Side-chain replacements in an antibody Fv against a fungal exonuclease domain

Target sequence, from an exonuclease domain-containing protein of Agaricomycetes: MEPRPLDWAAGPLVWVDCEMTGLDPRTDKILEIAVLITNGDLELVDGGISYIIRTDKEVLDKMGDWCQTTHGASGLTEACIESPYTKDFVQQQVLSYIKKWIPKERLGVLAGNSVHMDRMFLAQEMPDILEHLHYR

Starting Fv: VH: QVQLVQSGAEVKKPGASVKVSCKGSGYTFTIFYIHWVRQAPGQRLEWIGEIFPGDGDTKYNQKFKGRVTLTVDISASTAYMELSSLRSEDTAVYYCARDIGSSPFDIWGQGTLVTVSS VL: DVVMTQSPLSLPVTPGEPASISCRSSQSYLERWSNWHFNWYLQKPGQSPQLLIYGASRRFSGVPDRFSGSGSGTDFTLKISRVEAEDVGVYYCMQAALGTKTFGQGTKVEIK

Folding the sequences together gives this model.
């Protein structure tokens, strides 16, 4: 059974959250991304997707002390080094997932718990995702 | 040092409004959300809403929508919460808190007691 | 509406002994998402809340290593390996998965 795409009346929301190497979107990198899709009533379309992004050790070593300690302790640092998924691959998978439910350009609205930071990182590192979404 | 400093305690009558301030210092005020949370005596914490100072974008707990207004003054690095049509059950300590992304509130203001009594 | 249910609501402890607090969310999300938006706070008597654990298991800066968080999905646990007198207060879980922030009822930890 094929999924039914969300239309304008459904009020589609694309929920994004990311783990990063720091708080500066111009110099810091996305390490992990998770995406959920809902309608305007916050009903999920499915279970969502997530990826840990392959990140060179040199980039991870440049993180501030707090990030190195936190991501090291959680295992995220090692997982980034070992991940088979490049940033470009992850962008394409996330975009494909979003288009599965929201094929119409500029229809889905980016959402999140503190979405402004995630938007800035996406603009720098995964702009194709934002180009598909509504600018608001 | 990073801190949030709130305005002092208020005593109000039912039907009045109160405006609580929250001044941020030691960090870039415009790029982190400010949340408001209250705690009535003996009760749990209750989220009121959030504001992004960079553009003034807000989201409210539906329970408070229509009575609460969140604003910022970027030049003063200060967030405000105004609660109108006060009732006795609005008696609580009101906190502001900074969001460091992905929802943890790492820095909290000292709290502002608002007492509503006739 | 998401409901966060803590257990127990009152927890008298003897100093030096372990303590464990459970929190259950009424909503299931992608496991990574649920965990990322799950936090623990401590409110000591007369003080503002303070962040202890974020992302379900990550200790915030300055939090002693006797505090640990675990769990995933809908079931989360905070453990204190050896309770000290300074650990008294009310512990709150919180989840913010779809923008709305919901706190548990609180667990009052006190020395008996």
């Amino acid at each position: 059974m094929e999924p039914r795409p969300l239309d304008w009346a459904a009020g589609p929301l694309v929920w994004v959250d990311c783990e990063m190497t720091g708080l500066d979107p111009r110099t810091d990198k996305i390490l992990e991304i998770a995406v959920l899709i809902t309608n305007g009533d916050l009903e999920l379309v499915d279970g969502g997707i997530s990826y840990i992004i392959r990140t060179d050790k040199e980039v991870l070593d440049k993180m501030g002390d707090w990030c190195q300690t936190t991501h090291g302790a959680s295992g995220l640092t090692e997982a980034c080094i070992e991940s088979p998924y490049t940033k470009d691959f992850v962008q394409q998978q996330v975009l494909s997932y979003i288009k599965k439910w929201i094929p119409k350009e500029r229809l889905g609205v980016l959402a999140g718990n503190s979405v402004h930071m995630d938007r800035m990182f996406l603009a720098q590192e995964m702009p194709d995702i934002l180009e598909h979404l509504h600018y608001r | 040092q990073v801190q949030l400093v709130q305005s002092g305690a208020e005593v109000k009558k039912p039907g009045a409004s109160v405006k609580v301030s929250c001044k941020g210092s030691g960090y870039t005020f415009t790029i982190f959300y400010i949340h408001w949370v209250r705690q009535a005596p003996g009760q749990r914490l209750e989220w009121i809403g959030e504001i992004f100072p960079g553009d003034g974008d807000t989201k409210y707990n539906q329970k408070f929508k229509g009575r609460v207004t969140l604003t910022v003054d970027i030049s003063a690095s200060t967030a405000y919460m105004e609660l109108s049509s006060l009732r006795s059950e609005d008696t609580a300590v009101y906190y502001c808190a900074r969001d460091i992304g992905s929802s943890p509130f790492d820095i909290w203001g000292q709290g502002t007691l608002v007492t509503v009594s006739s | 509406d998401v409901v966060m249910t803590q257990s127990p609501l009152s927890l008298p402890v003897t100093p030096g002994e372990p303590a464990s607090i459970s929190c259950r969310s009424s909503q299931s999300y992608l496991e990574r998402w649920s965990n990322w938006h799950f936090n623990w706070y401590l409110q000591k008597p007369g003080q503002s809340p303070q962040l202890l654990i974020y992302g379900a298991s990550r200790r915030f800066s300055g939090v002693p290593d006797r505090f640990s968080g675990s769990g995933s999905g809908t079931d989360f646990t905070l453990k204190i390996s050896r309770v000290e007198a300074e650990d008294v207060g009310v512990y709150y879980c919180m989840q913010a998965a779809l923008g709305t922030k919901t706190f548990g009822q609180g667990t009052k930890v006190e020395i008996k």

The site combined strand residues of the target, including hydrophobic Trp15, Ala34 and Leu36 and acidic Asp17, Glu19 and Glu32, with a loop bearing Asn113 and Ser114 and helices bearing Trp66, Thr70 and His116. All structures and binding effects came from computer modelling, and none was measured.

Antibody residues are labelled heavy or light and numbered sequentially along each chain; unlabelled residues belong to the target. Each mutant was built from, and compared with, the best design so far, called the incumbent.

1. The first mutant had valine in place of light Trp33 and lysine in place of light Trp36, both in CDR-L1. Light Trp33 had covered Trp15, Val16, Asp17, Ala34 and Leu36, while light Trp36 lay along Asp17 to Glu19 and Glu32 to Ala34, hydrogen-bonding to Glu19. Predicted affinity fell sharply, and no reliable complex emerged. Losing so much aromatic surface was a plausible cause, though the two effects could not be separated.

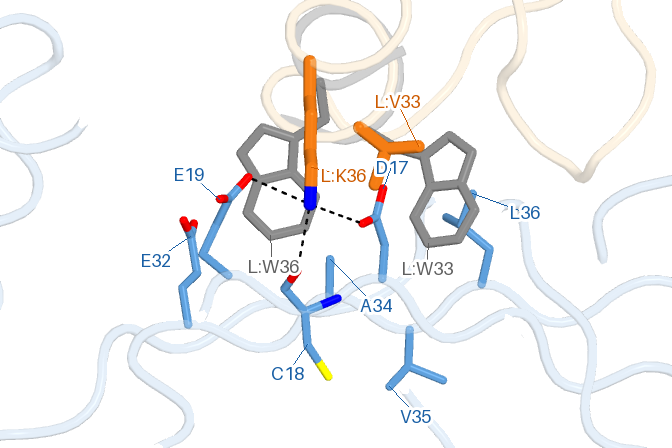
Valine in place of light Trp33 and lysine in place of light Trp36 near Asp17, Glu19, Glu32 and Leu36, with old side chains gray, new ones orange and target residues blue. Each close-up shows one of several predicted models, with close polar atoms joined by dashes; the discussion ignores those that don't recur across predictions.

2. Histidine was put in place of heavy Tyr33, which rested against Ser114 and His116. The calculation showed no clear preference, and the incumbent stayed. Histidine kept both contacts and added a hydrogen bond to His116, while light Ala97 lost its backbone bond to Asn113. The gain and loss may have cancelled.

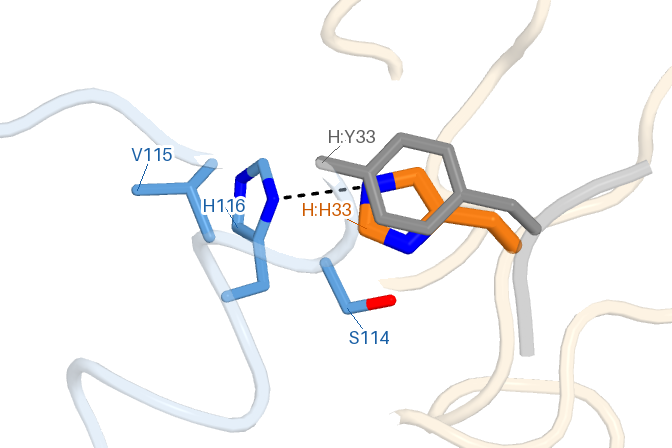
Histidine in place of heavy Tyr33, beside Ser114, Val115 and His116.

3. Phenylalanine went in place of light Arg32, which lay against Glu32 and formed a salt bridge with it. The mutant was disfavored by the calculation. Its position on the target was uncertain, but a neutral ring presumably could not make up for the lost charge pair.

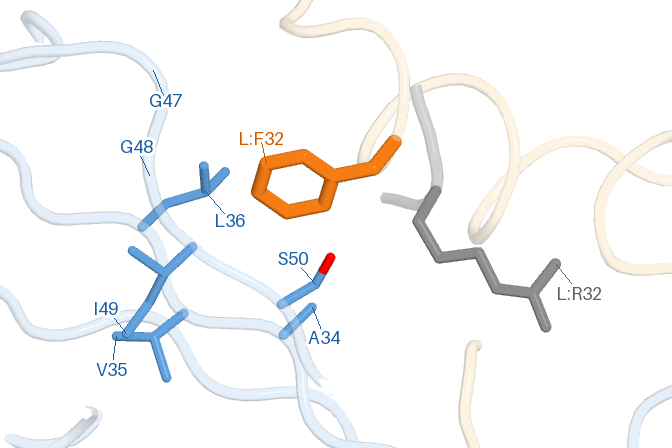
Phenylalanine in place of light Arg32, with Ala34, Leu36, Ile49 and Ser50.

4. This mutant carried tyrosine in place of light Leu30, a hydrophobic partner of Leu36 and Ile49. A large fall in predicted affinity followed. The model found no dependable binding arrangement, perhaps because the longer, more polar side chain did not fit the leucine's space.

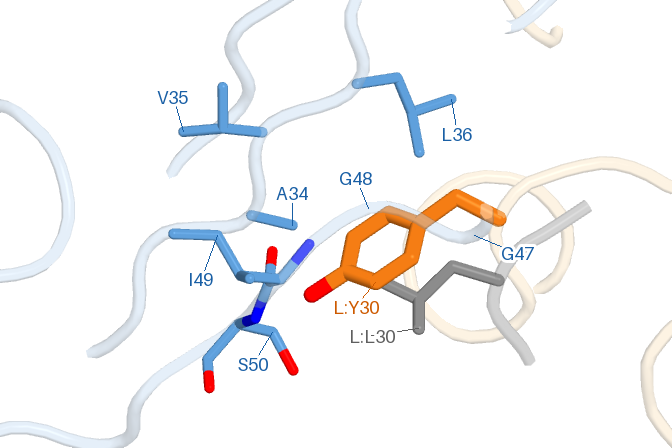
Tyrosine in place of light Leu30, overlaid on the incumbent's pose near Leu36 and Ile49.

5. Tyrosine was tried in place of light Trp33, whose indole spanned Trp15 to Asp17, Ala34 and Leu36. The calculation strongly disfavored it and could not place the antibody with confidence. An aromatic ring alone was apparently insufficient: tyrosine is narrower and brings a hydroxyl to a largely hydrophobic patch.

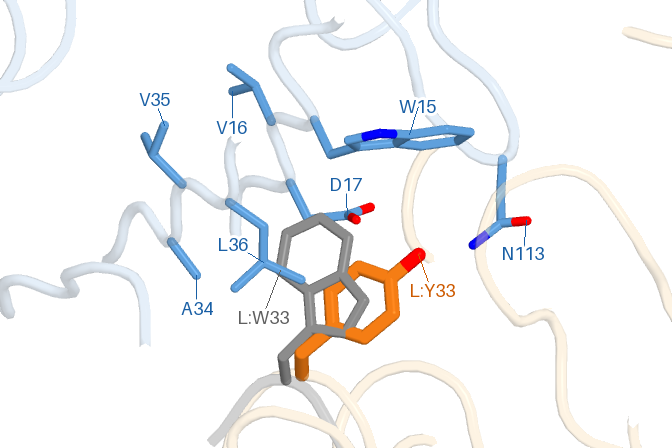
Tyrosine in place of light Trp33, with Trp15, Val16, Asp17, Ala34 and Leu36.

6. In CDR-L3, alanine stood in place of light Gly99, whose backbone hydrogen-bonded to Asn113. Predicted affinity dropped steeply. There was no trustworthy structure to inspect, but the loop may have needed glycine's conformational freedom or lacked room for even a methyl group.

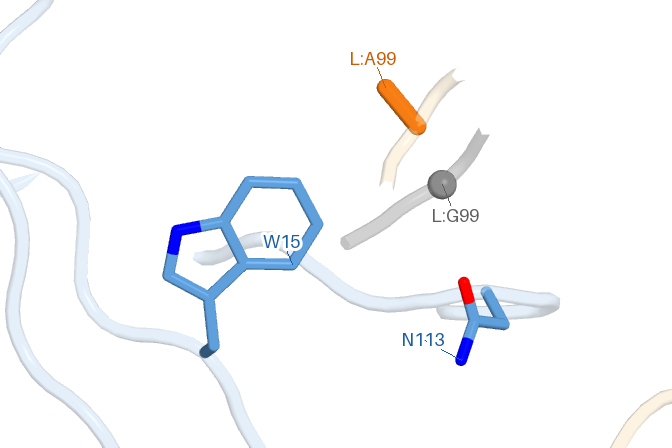
Alanine in place of light Gly99, overlaid on the incumbent's pose near Trp15 and Asn113.

7. Glutamine was set in place of light His37, which touched and hydrogen-bonded to Asp17 and Asn113. Predicted affinity was essentially unchanged, so histidine was retained. Glutamine preserved the hydrogen bonds without the ring's packing. Elsewhere, light Ala96 settled against Asn113, and light Trp36 lost its Cys18 contact and its bond to Glu19. Polar bonding seemed to matter more here than the ring itself.

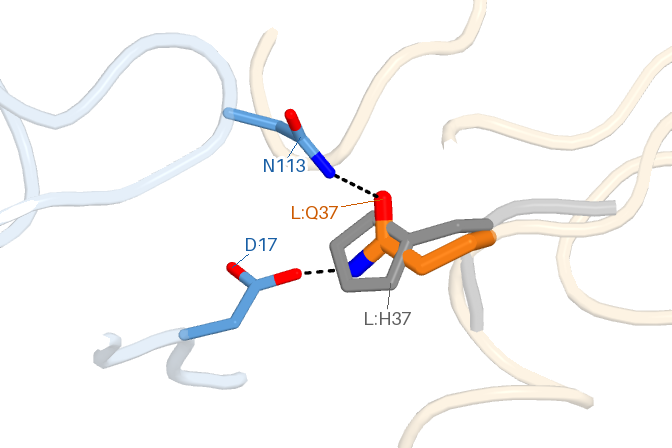
Glutamine in place of light His37, beside Asp17 and Asn113.

8. The next replacement was phenylalanine in place of light Leu98, which leaned on Trp15. It was heavily disfavored by the calculation. The complex was too uncertain to read contacts from, although a bulkier, rigid ring may have crowded this spot.

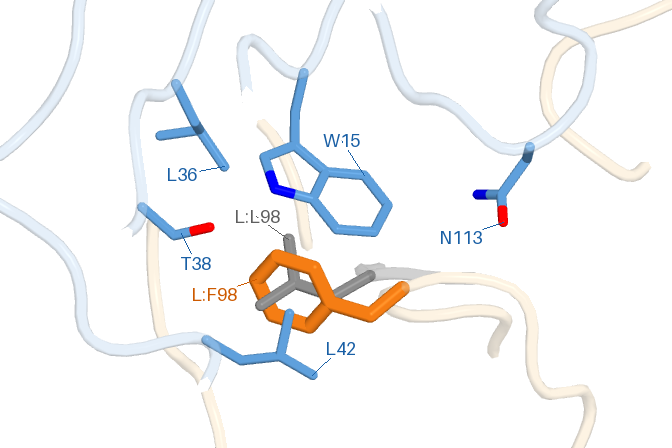
Phenylalanine in place of light Leu98, with Trp15, Leu36, Thr38 and Leu42.

9. In CDR-H2, tyrosine went in place of heavy Phe52, which sat against His116. Predicted affinity rose, and this mutant became the incumbent. Tyrosine met His116 as phenylalanine had, so the contacts did not explain the gain.

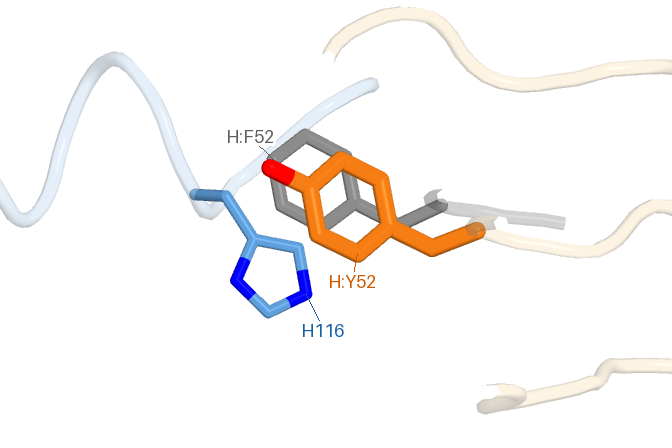
Tyrosine in place of heavy Phe52, beside His116.

10. Glycine was introduced in place of light Ala97, which only grazed Asn113 in the incumbent. The calculation favored the replacement, and it was carried forward with heavy Tyr52. The glycine backbone hydrogen-bonded to Asn113, light Ala96 packed against that residue, and light Leu98 reached Leu42, although light Arg58 lost contact with Thr70. Removing the methyl group probably let CDR-L3 settle closer to the target.

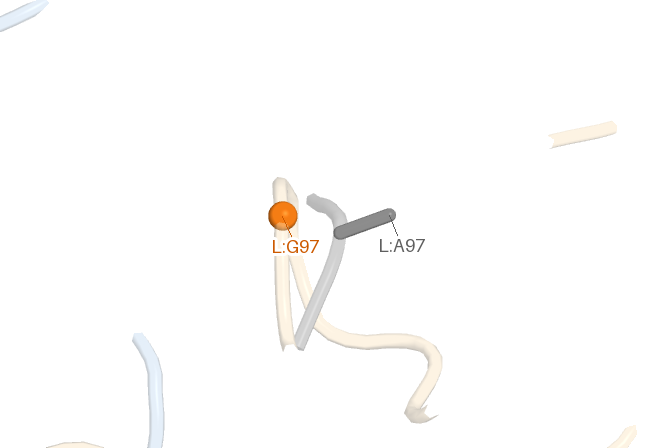
Glycine in place of light Ala97, with no target residue near enough to be drawn.

11. Phenylalanine was tested in place of light Trp33, the residue covering Trp15 to Asp17, Ala34 and Leu36. Predicted affinity fell far below the incumbent's, with no convincing bound arrangement. Since phenylalanine has no hydroxyl, loss of the broad indole was the likelier explanation for both this result and the one with tyrosine.

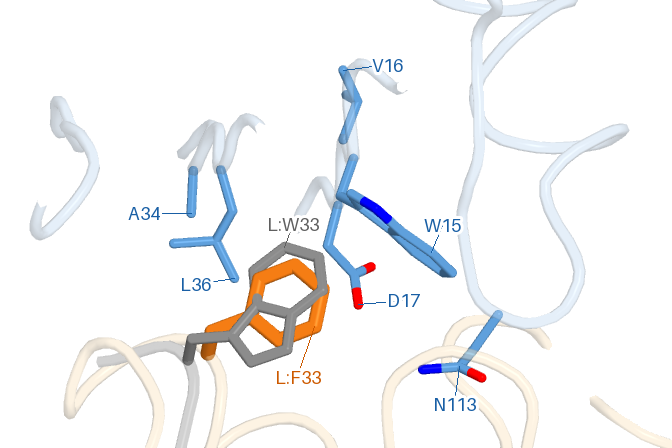
Phenylalanine in place of light Trp33, with Trp15, Val16, Asp17, Ala34 and Leu36.

12. This mutant combined arginine in place of heavy Ser102 with proline in place of light Leu98. The serine had hydrogen-bonded to Asp17 and, backbone to backbone, to Asn113; the leucine had touched Trp15 and Leu42. The pair was strongly disfavored by the calculation. Arginine formed salt bridges with Asp17 and Glu19 and bonded to the Cys18 backbone, while proline met Trp15 and Leu36. However, packing was lost between heavy Phe32 and Leu23, light Arg32 and Glu32, and light Trp33 and Ala34. Either replacement could have disturbed the wider fit enough to outweigh the new charge pairs.

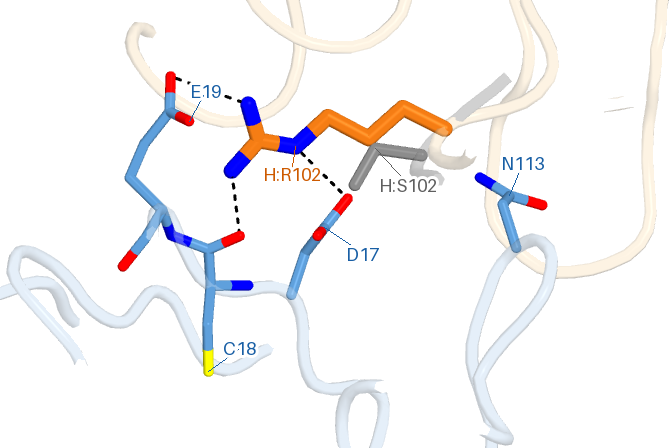
Arginine in place of heavy Ser102, with Asp17, Cys18, Glu19 and Asn113.

13. Aspartate was put in place of light Gly99, a backbone hydrogen-bond partner of Asn113. Predicted affinity fell by a wide margin. Aspartate touched Leu42 but lacked the backbone bond, and light Ala96 no longer packed against Asn113, although light Lys101 gained a hydrogen bond to it. Together with the alanine result, this suggested that the position had little tolerance for a side chain.

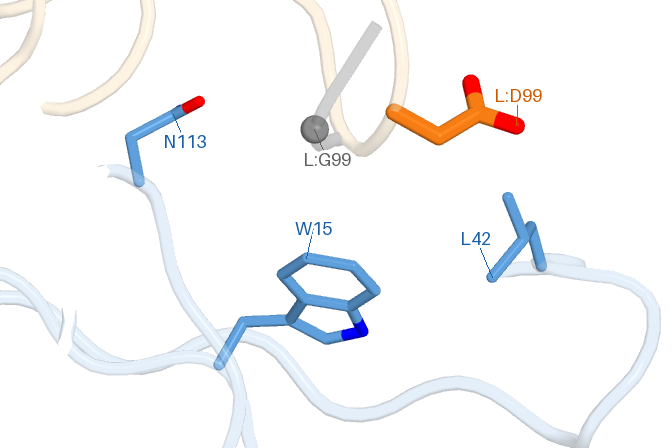
Aspartate in place of light Gly99, near Trp15, Leu42 and Asn113.

14. Glutamine in place of heavy Tyr52 was paired with arginine in place of light Trp36. In the incumbent, the tyrosine touched and hydrogen-bonded to His116, while the tryptophan lay against Asp17, Glu19 and Glu32 to Ala34, bonding to Glu19. The calculation favored this mutant, making it the incumbent. Glutamine stayed against His116 without the hydrogen bond. Arginine gave up the Glu32 to Ala34 stretch but formed salt bridges with Asp17 and Glu19 and a hydrogen bond to the Cys18 backbone. Charge complementarity was a plausible reason for the gain, though neither replacement was tested alone.

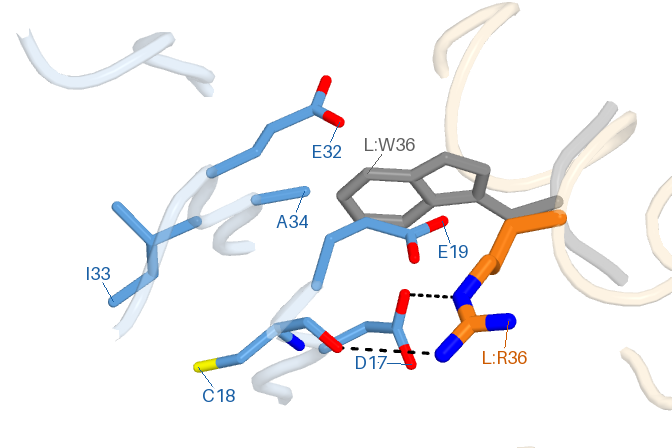
Arginine in place of light Trp36, with Asp17, Cys18, Glu19 and Glu32.

15. Glutamate went in place of heavy Tyr33, which rested on Ser114 and His116 and now hydrogen-bonded to the His116 backbone. Predicted affinity fell greatly, and the incumbent stood. Glutamate merely brushed Asn113, Ser114 and Val115. Because histidine had been tolerated, the position seemed to need a ring, and a negative charge may also have suited this acidic site poorly.

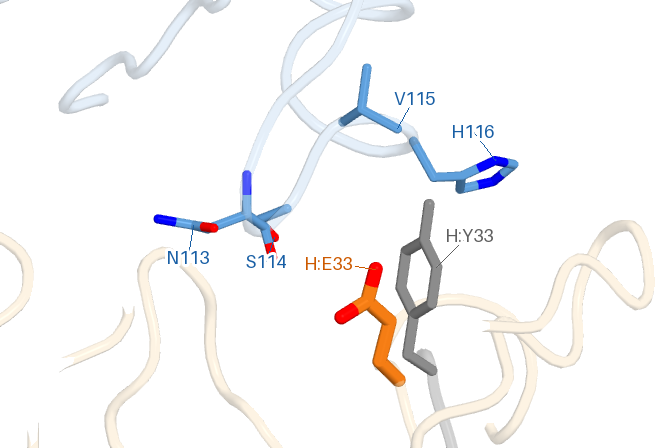
Glutamate in place of heavy Tyr33, with Asn113, Ser114, Val115 and His116.

The best design overall was mutant 14, which the calculation favored by a large margin over the start. It carried glutamine in place of heavy Phe52, arginine in place of light Trp36 and glycine in place of light Ala97, and its interface was predicted with confidence.

Final Fv: VH: QVQLVQSGAEVKKPGASVKVSCKGSGYTFTIFYIHWVRQAPGQRLEWIGEIQPGDGDTKYNQKFKGRVTLTVDISASTAYMELSSLRSEDTAVYYCARDIGSSPFDIWGQGTLVTVSS VL: DVVMTQSPLSLPVTPGEPASISCRSSQSYLERWSNRHFNWYLQKPGQSPQLLIYGASRRFSGVPDRFSGSGSGTDFTLKISRVEAEDVGVYYCMQAGLGTKTFGQGTKVEIK

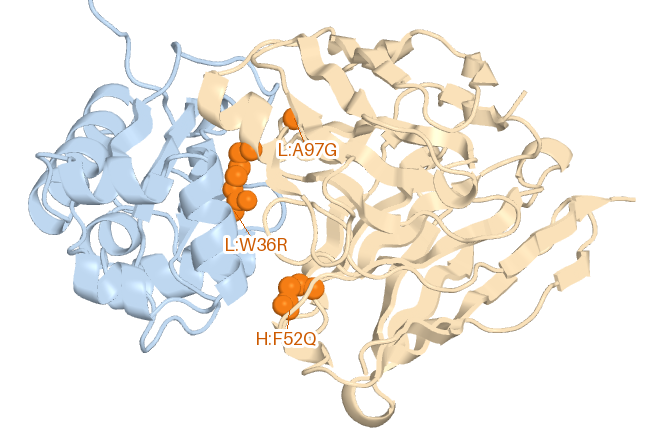
The whole final complex, with the target pale blue, the antibody pale orange and the side chains that differ from the start as orange spheres.

Against this target, the predictions favored a binder with hydrophobic cover for the strands: tryptophan at light 33, leucine at light 30 against Leu36 and Ile49, and leucine at light 98 against Trp15 and Leu42. They also favored positive charge facing the acidic residues, with light Arg32 at Glu32 and light Arg36 at Asp17 and Glu19, the latter assessed only alongside heavy Gln52. Asn113 was best served by glycine backbones at light 97 and 99 and a hydrogen-bonding histidine or glutamine at light 37. Near His116, the preference was for a tyrosine or histidine ring at heavy 33, while the favored designs had tyrosine or glutamine at heavy 52.

The predictions argued against smaller rings at light 33, aromatics at light 30, 32 or 98, side chains at light 99, and glutamate at heavy 33. Salt bridges alone did not ensure higher predicted affinity: arginine reached Asp17 and Glu19 from either heavy 102 or light 36, but only the mutant that preserved the surrounding packing was favored.